# Nanobody substitutions against Nematocida MAD1

The target was the spindle assembly checkpoint component MAD1 from Nematocida: MDRREIDELNKKMSSTIDLVGNIFGYEVKLIGNNRLAIRSLYAFDEDDVFIITVTKNGMQLDMNDYLKKFEKERKLYLDGAKSLGAFLSAVTLSLFEKNTFQ

The starting binder was this nanobody, numbered sequentially along its chain: QVQLQESGGGLVQAGGSLRLSCAASGTNFSRRPFGWYRQAPGKERELVASINGRGRTNYADSVKGRFTISRDNAKNTVYLQMNSLKPEDTAVYYCAVKVPSPSRSDEVDIYWGQGTQVTVSS

A model of the two together, with the target as the first chain:
């Protein structure tokens, strides 16, 4: 595979990641070999990111200052339901409500 | 800290137009949701238009098609373009912003401007 083909594949992959992230309401960036920085489209600040570490045992959220702000959602959906997807969806709904006026 | 300054209000004939401005300071403007509210004498303050940090807008039914909210992140300013004004639009118009609470990590605070009077004569 030549350099041109590699560049086109990387561009297509990046575009696909952006599309999938936007469908689910998150900006996604790969950092290092096995970590993702994700930020809700409704986040209030640039530093409001979750860090996901991917291992052979699954995906796990790193406990950072931002994650600590979502204690209710963590208890219900990470501790209780053990579902990262449910947690991220709940965060999206919470931030969407905080970003809207009634 | 967070400050909002409205301008652009005044007296206008029915059918006329006005553009309200809301200059914001003391917060990260580009990701903050803003709203325009109005309050006529003896009535409750009501939401007229809103714009979130991504640019999505919403309008009250009574102003849809006549009013347009927009934002200019370079000028830290939110606008309300009001066209086809009616006497019923007479009110004090307030700009509002939602900002994450510094003392309550799971809540937002709402900050208000001083208001600008809009009077539409028939």
């Amino acid at each position: 595979m030549d350099r041109r083909e590699i560049d086109e594949l990387n561009k297509k992959m990046s575009s696909t990641i952006d599309l999938v992230g936007n469908i689910f309401g998150y900006e996604v960036k790969l950092i290092g070999n096995n970590r993702l920085a994700i930020r809700s489209l409704y986040a209030f600040d640039e530093d409001d990111v979750f860090i996901i570490t991917v291992t052979k045992n699954g995906m796990q959220l790193d406990m950072n200052d931002y994650l600590k702000k979502f204690e209710k959602e963590r208890k219900l959906y990470l501790d209780g339901a053990k579902s990262l997807g449910a947690f991220l969806s709940a965060v999206t709904l919470s931030l969407f409500e905080k970003n809207t006026f009634q | 800290q967070v400050q909002l300054q409205e301008s652009g209000g005044g007296l206008v004939q029915a059918g006329g137009s006005l553009r309200l401005s809301c200059a914001a300071s003391g917060t990260n403007f580009s990701r903050r949701p803003f709203g325009w509210y109005r309050q006529a004498p003896g009535k409750e303050r009501e939401l007229v238009a809103s714009i979130n940090g991504r640019g999505r807008t919403n309008y009250a039914d009574s102003v849809k098609g006549r009013f347009t909210i927009s934002r200019d992140n370079a000028k830290n300013t939110v606008y309300l373009q009001m066209n086809s004004l009616k006497p019923e639009d007479t009110a004090v118009y307030y700009c509002a912003v939602k900002v994450p609470s510094p003392s309550r990590s799971d809540e937002v605070d709402i900050y208000w401007g001083q208001g600008t009077q809009v009077t539409v004569s028939s």

All structures and binding outcomes here were predictions, with no experiment behind them.

## The surface around target Phe44

The first candidate, Phe34→Ala + Val108→Leu, was predicted to render the binder far less potent than the template, meaning the best design so far, here the starting one. Binder Val108, in CDR3, had rested against target Phe44 and Lys98, while binder Phe34, in CDR1, only grazed target Phe101. No reliable pose emerged. Leucine may have crowded its site, or alanine may have left a hollow in the nanobody's fold.

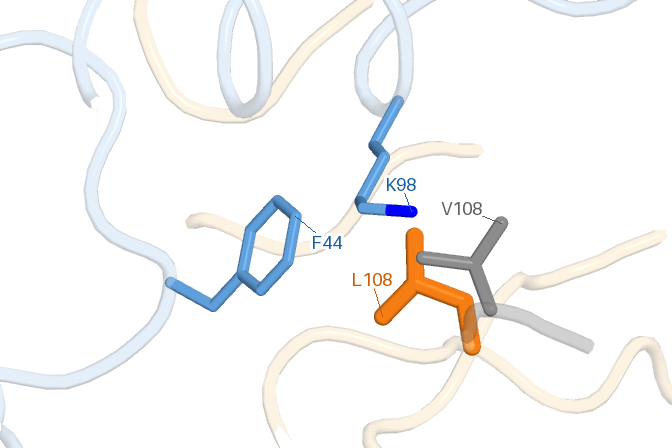
Val108→Leu is shown beside target Phe44 and Lys98, with the old side chain gray, the new one orange and the target's residues blue. Dashes in these pictures mark polar contacts in a single prediction; the description keeps to bonds found in a majority of the models.

The candidate carrying Arg31→Tyr + Phe34→Val underperformed the template in predicted binding. Binder Arg31, in CDR1, had formed a salt bridge with target Glu46 and lain against target Phe44 and Asp45, despite the like charge of target Arg39 nearby. Tyrosine could not supply that bridge, a plausible cost, but the candidate's placement was uncertain and Val34 may have shared the blame.

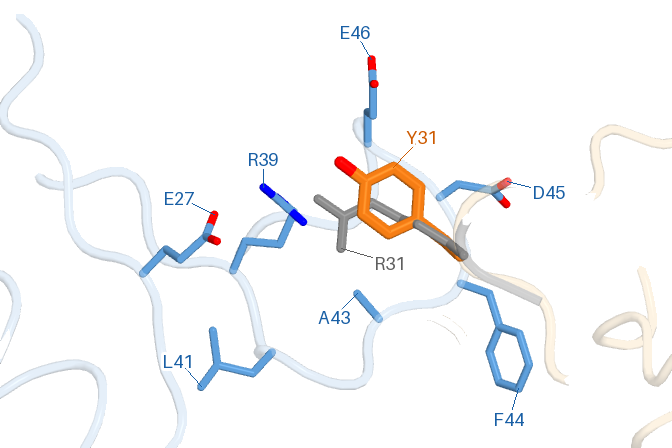
Arg31→Tyr is shown with target Glu27, Arg39, Leu41, Ala43, Phe44, Asp45 and Glu46.

Val108→Ser left the nanobody a weaker predicted binder, with no dependable pose. This substitution came alone, so the loss belonged to position 108. A small polar side chain was probably a poor replacement for valine against the ring of target Phe44 and the hydrocarbon stem of target Lys98.

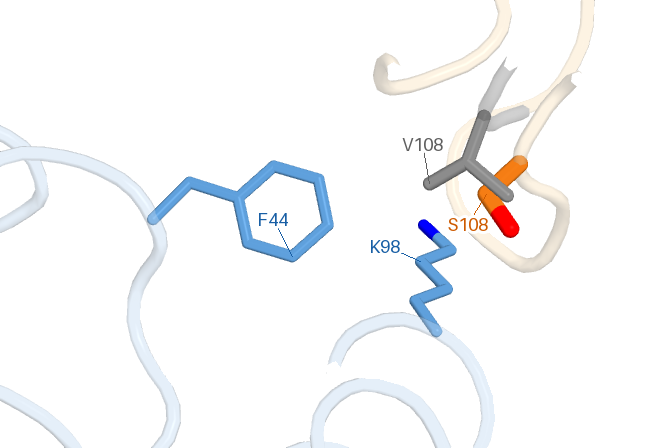
Val108→Ser is shown with target Phe44 and Lys98.

Ala96→Ser + Val108→Tyr was expected to make the binder much less potent than the template. Binder Ala96 had touched target Phe101, so both substitutions altered small nonpolar contacts, and the new complex could not be modelled with confidence. Tyrosine may have been too bulky for the valine's place, though its effect could not be separated from serine's.

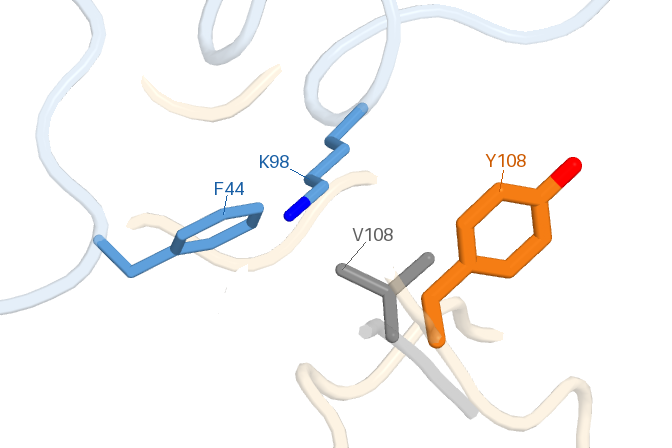
Val108→Tyr is shown with target Phe44 and Lys98.

With Arg31→Ser + Ala96→Ser, the binder fell short of the template in computed binding. Its pose was uncertain, but serine had neither the charge to pair with target Glu46 nor arginine's reach across target Phe44 and Asp45. A new hydroxyl beside target Phe101 may also have been unwelcome.

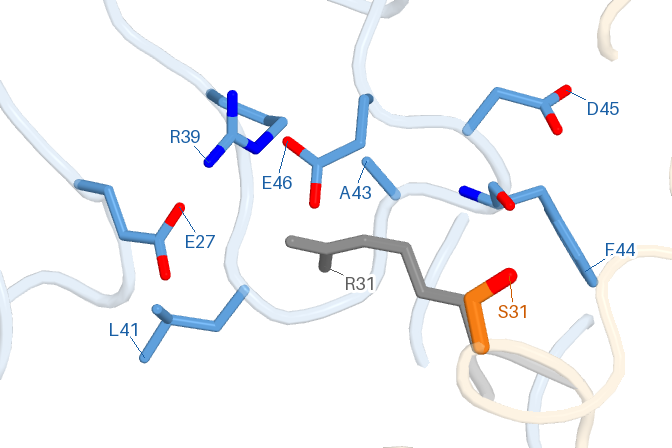
Arg31→Ser is laid onto the template's pose, with target Glu27, Arg39, Leu41, Ala43, Phe44, Asp45 and Glu46.

## CDR2 and target Leu41, Tyr42 and Asn99

Phe34→Leu + Gly53→Ala left a far weaker predicted binder that could not be placed reliably. Binder Phe34 and Gly53 had only brushed target Phe101 and Asn99, respectively, so lost contacts did not explain the drop. Disturbed packing within the nanobody was one possibility.

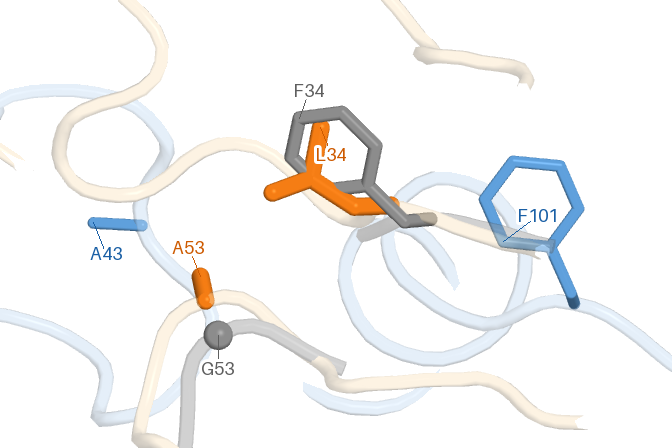
Gly53→Ala and Phe34→Leu are shown with target Ala43 and Phe101.

Asn52→Ser + Val97→Asp was predicted to cut potency sharply, and gave no trustworthy pose. Binder Asn52 had made glancing contact with target Tyr42 and Asn99, as had binder Val97 with target Phe101. The residue at this valine's position usually faces a nanobody's core, so burying a charge may have been the larger problem.

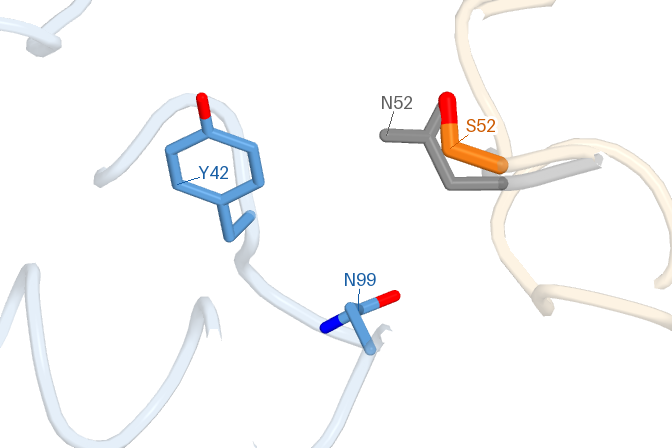
Asn52→Ser is laid onto the template's pose, with target Tyr42 and Asn99.

The candidate carrying Gly53→Ser + Pro102→Lys outperformed the template in predicted binding and took its place. Where glycine had hardly reached target Asn99, binder Ser53 hydrogen-bonded to it through both backbone and side chain. Binder position 102 made no lasting target contact before or after, which made serine the likelier cause without proving it.

Elsewhere, binder Asn28 gained a hydrogen bond to target Glu46, binder Arg31 gained one to the backbone of target Ala43, and binder Arg54 settled against target Tyr42. Binder Pro33 lost its packing against target Phe44.

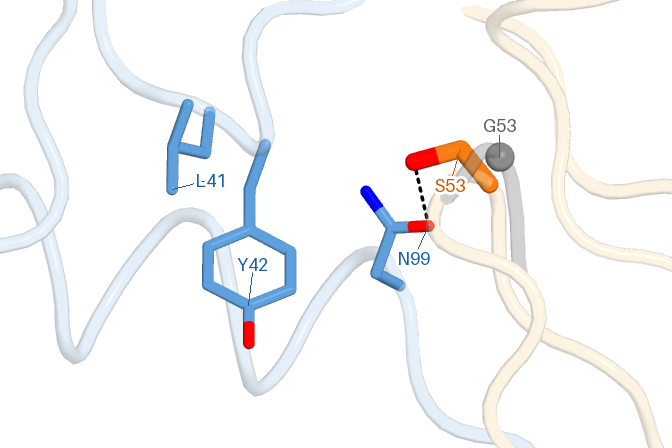
Gly53→Ser is shown with target Leu41, Tyr42 and Asn99.

Arg54→Ile + Arg56→Ser left the nanobody a stronger predicted binder, and both substitutions entered the template. Binder Ile54 lay against target Leu41 and Tyr42 just as arginine had, while binder position 56 remained without a steady partner. Binder Ala96 no longer pressed on target Phe101. Isoleucine plausibly suited the largely nonpolar patch better than a flexible, charged side chain, although removing the charge at position 56 may also have helped.

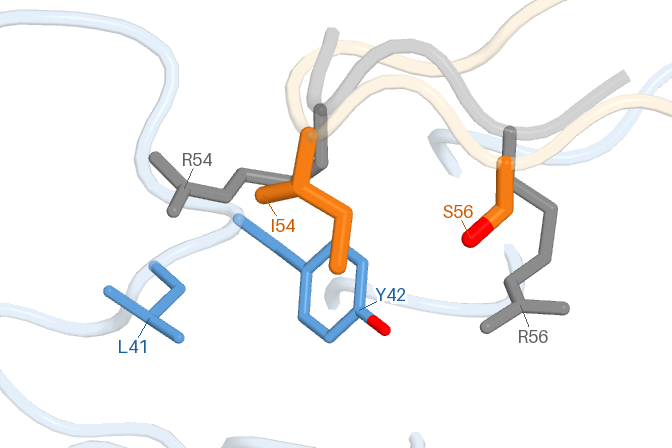
Arg54→Ile and Arg56→Ser are shown with target Leu41 and Tyr42.

Gly35→Tyr + Ile54→Tyr was expected to render the binder far less potent, and no convincing complex was found. Binder Gly35 had sat just within reach of target Phe101, so a large ring there may have taken space that the target needed. Tyrosine may also have fitted target Leu41 and Tyr42 less well than isoleucine.

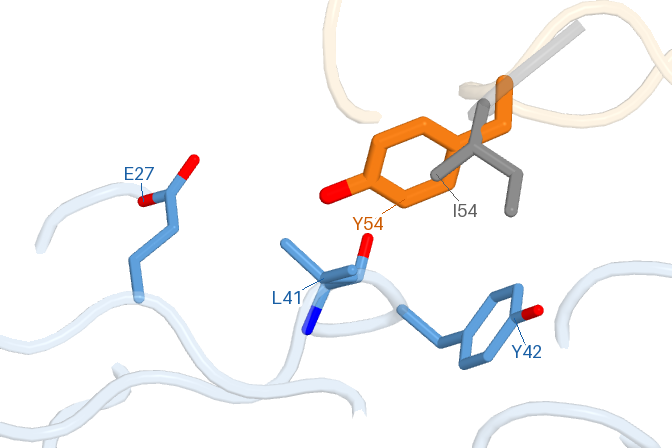
Ile54→Tyr is shown with target Glu27, Leu41 and Tyr42.

## CDR1 and its target neighbours

The candidate with Arg32→Ser surpassed the template in computed binding and became the new template. Binder Arg32 had formed a salt bridge with target Asp45, leaned on target Phe44 and hydrogen-bonded to its backbone. Serine kept none of these contacts.

Its neighbours gained instead: binder Asn28 took up a hydrogen bond to the backbone of target Phe44, and binder Arg31 added a salt bridge with target Glu27 and packing against target Ala43. Removing a well-connected side chain apparently let the rest of the loop sit better.

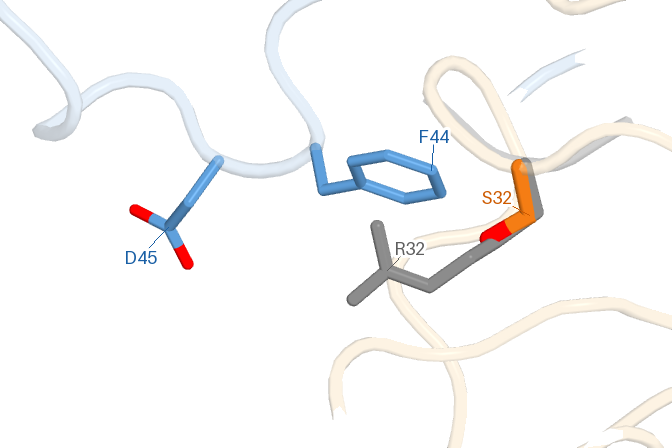
Arg32→Ser is shown with target Phe44 and Asp45.

Phe34→Tyr left a binder predicted to be about as good as the template, and it was not adopted. Either ring only skimmed target Phe101. Alanine, valine and leucine here had all appeared in losing pairs, which suggested, without establishing it, that an aromatic ring supported the nanobody's own structure.

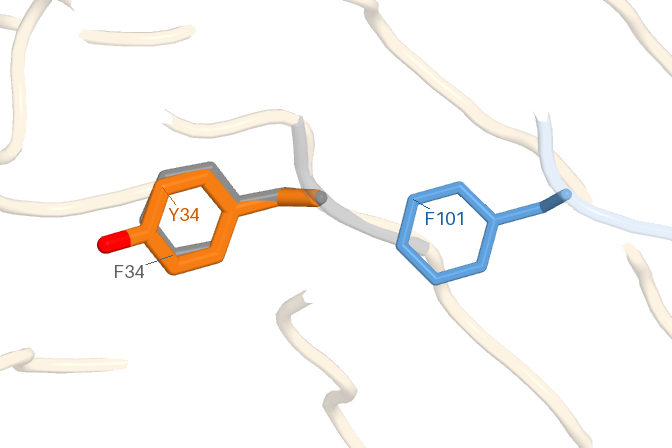
Phe34→Tyr is shown with target Phe101.

## Across the CDR loops

Asn52→Gly + Pro100→Lys was predicted to make the binder less potent than the template. Binder Lys100 kept proline's contact with target Phe44 and added salt bridges to target Asp45 and Asp48, but came close to the positive charge of target Lys69. Binder position 52 lost its light touch on target Tyr42, and binder Asn28 lost its bond to the backbone of target Phe44. Repulsion, that lost bond or looser loops may have outweighed the new bridges.

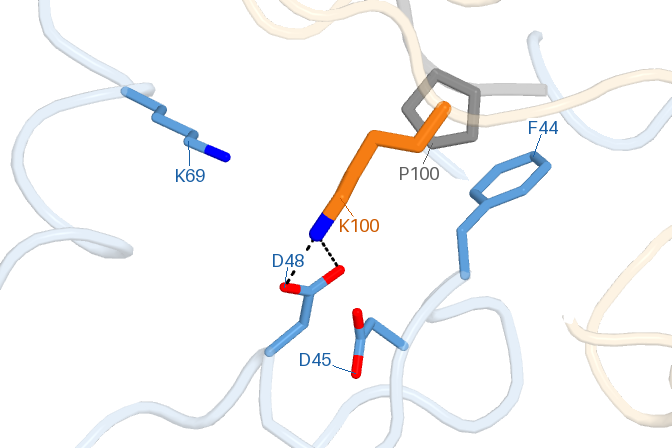
Pro100→Lys is shown with target Phe44, Asp45, Asp48 and Lys69.

The candidate carrying Pro33→Tyr + Gly35→Met fell far below the template in modelled binding and had no reliable pose. Binder Pro33 had nestled against target Asn99 and Phe101, with binder Gly35 at the edge of the same ring. Both replacements were much larger, so crowding around target Phe101 was a reasonable explanation.

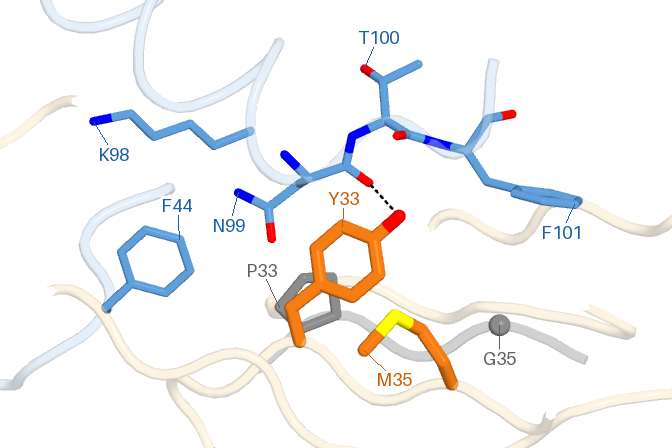
Pro33→Tyr and Gly35→Met are shown with target Phe44, Lys98, Asn99, Thr100 and Phe101.

Ser53→Asp left a much weaker predicted binder whose position on the target was uncertain. The substitution removed the serine that had hydrogen-bonded to target Asn99. Since glycine had allowed a pose without those bonds, aspartate probably brought a penalty of its own, such as the cost of stripping water from a carboxylate in a tight site.

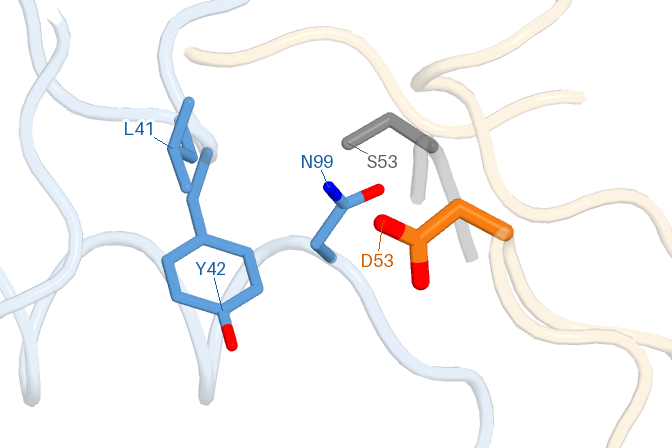
Ser53→Asp is shown with target Leu41, Tyr42 and Asn99.

Ser103→Leu was expected to leave potency about the same, and the template was kept. Neither side chain held a steady contact with the target, consistent with this part of CDR3 lying outside the interface.

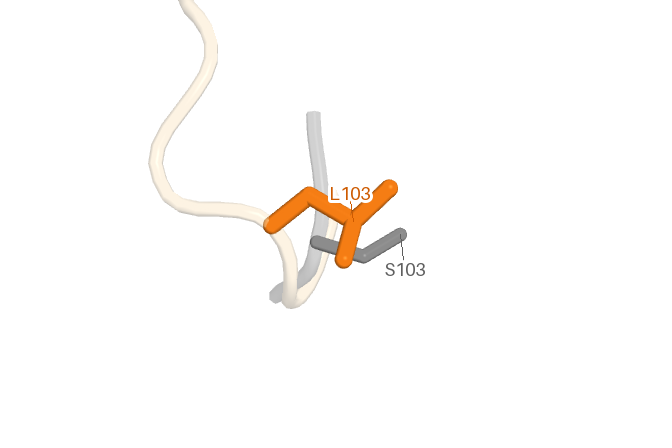
Ser103→Leu is shown with no target residue near enough to be drawn.

With Ile54→Phe + Val108→Arg, the binder underperformed the template in predicted binding by a wide margin. Binder Phe54 still covered target Leu41 and Tyr42, but binder Arg108 kept only target Lys98 and let go of target Phe44. Binder Arg31 also lost its salt bridge with target Glu27 and its packing against target Arg39 and Ala43.

New contacts did not compensate: binder Asn28 met target Phe44, binder Ala96 met target Phe101, and binder Arg31 bonded to the backbone of target Leu41. Losing valine's nonpolar fit would agree with the earlier results at position 108, though phenylalanine may have contributed.

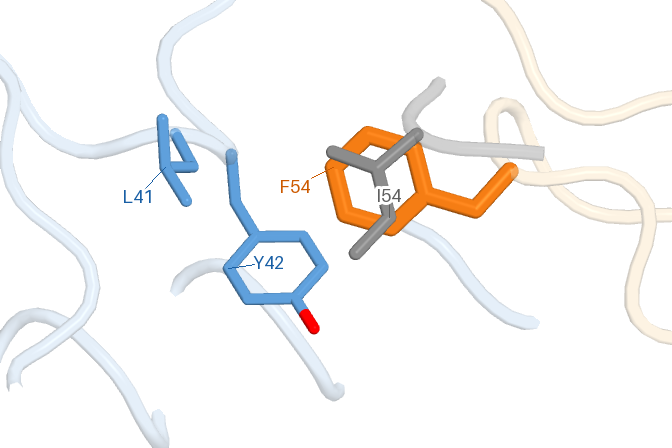
Ile54→Phe is shown with target Leu41 and Tyr42.

## The interface as a whole

The best design carried Arg32→Ser + Gly53→Ser + Arg54→Ile + Arg56→Ser + Pro102→Lys. It was predicted to bind far better than the starting nanobody, and its interface was modelled with confidence.

Its sequence was: QVQLQESGGGLVQAGGSLRLSCAASGTNFSRSPFGWYRQAPGKERELVASINSIGSTNYADSVKGRFTISRDNAKNTVYLQMNSLKPEDTAVYYCAVKVPSKSRSDEVDIYWGQGTQVTVSS

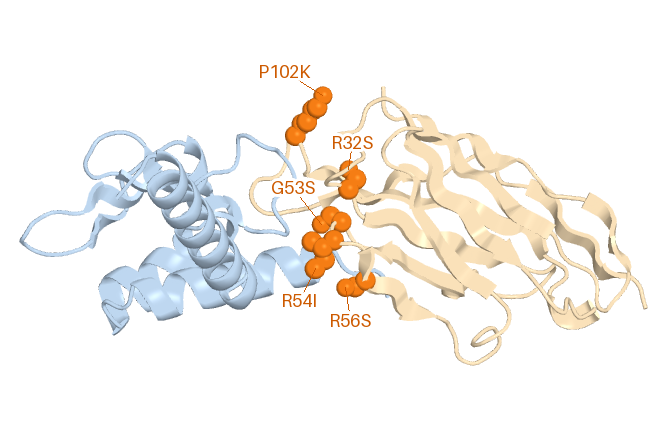
The final complex is shown with the target pale blue, the binder pale orange and the side chains that differ from the start as orange spheres.

The predictions favored a binder that fitted closely around two target rings, Phe44 and Phe101. Target Phe101 was held by binder Pro33, Tyr37, Leu47, Ser50 and Lys98, and target Phe44 by binder Arg31, Pro33, Pro100 and Val108. A compact nonpolar side chain appeared best at binder position 108, since every candidate that replaced valine fared worse. Isoleucine at binder position 54 covered target Leu41 and Tyr42, though its benefit was seen only as part of a pair.

Around these patches, the predictions favored specific polar partners: binder Arg31 for target Glu27 and Glu46, binder Asn28 for target Glu46 and the Phe44 backbone, and a small, neutral serine at binder position 53 for target Asn99. Hydrogen bonds involving backbone also joined binder Lys98 to target Thr100 and binder Asp106 to target Lys98. At binder position 32, serine was preferred to arginine despite making no steady contact, while Tyr34 and Leu103 were tolerated in the binder without gain.

The clearest things to avoid, by these predictions, were aspartate at binder position 53 and serine at 108. Paired substitutions argued less directly against bulk at binder positions 33 and 35, aromatic rings at 54, charge at 97 or 100, and the loss of Arg31 or of the ring at 34.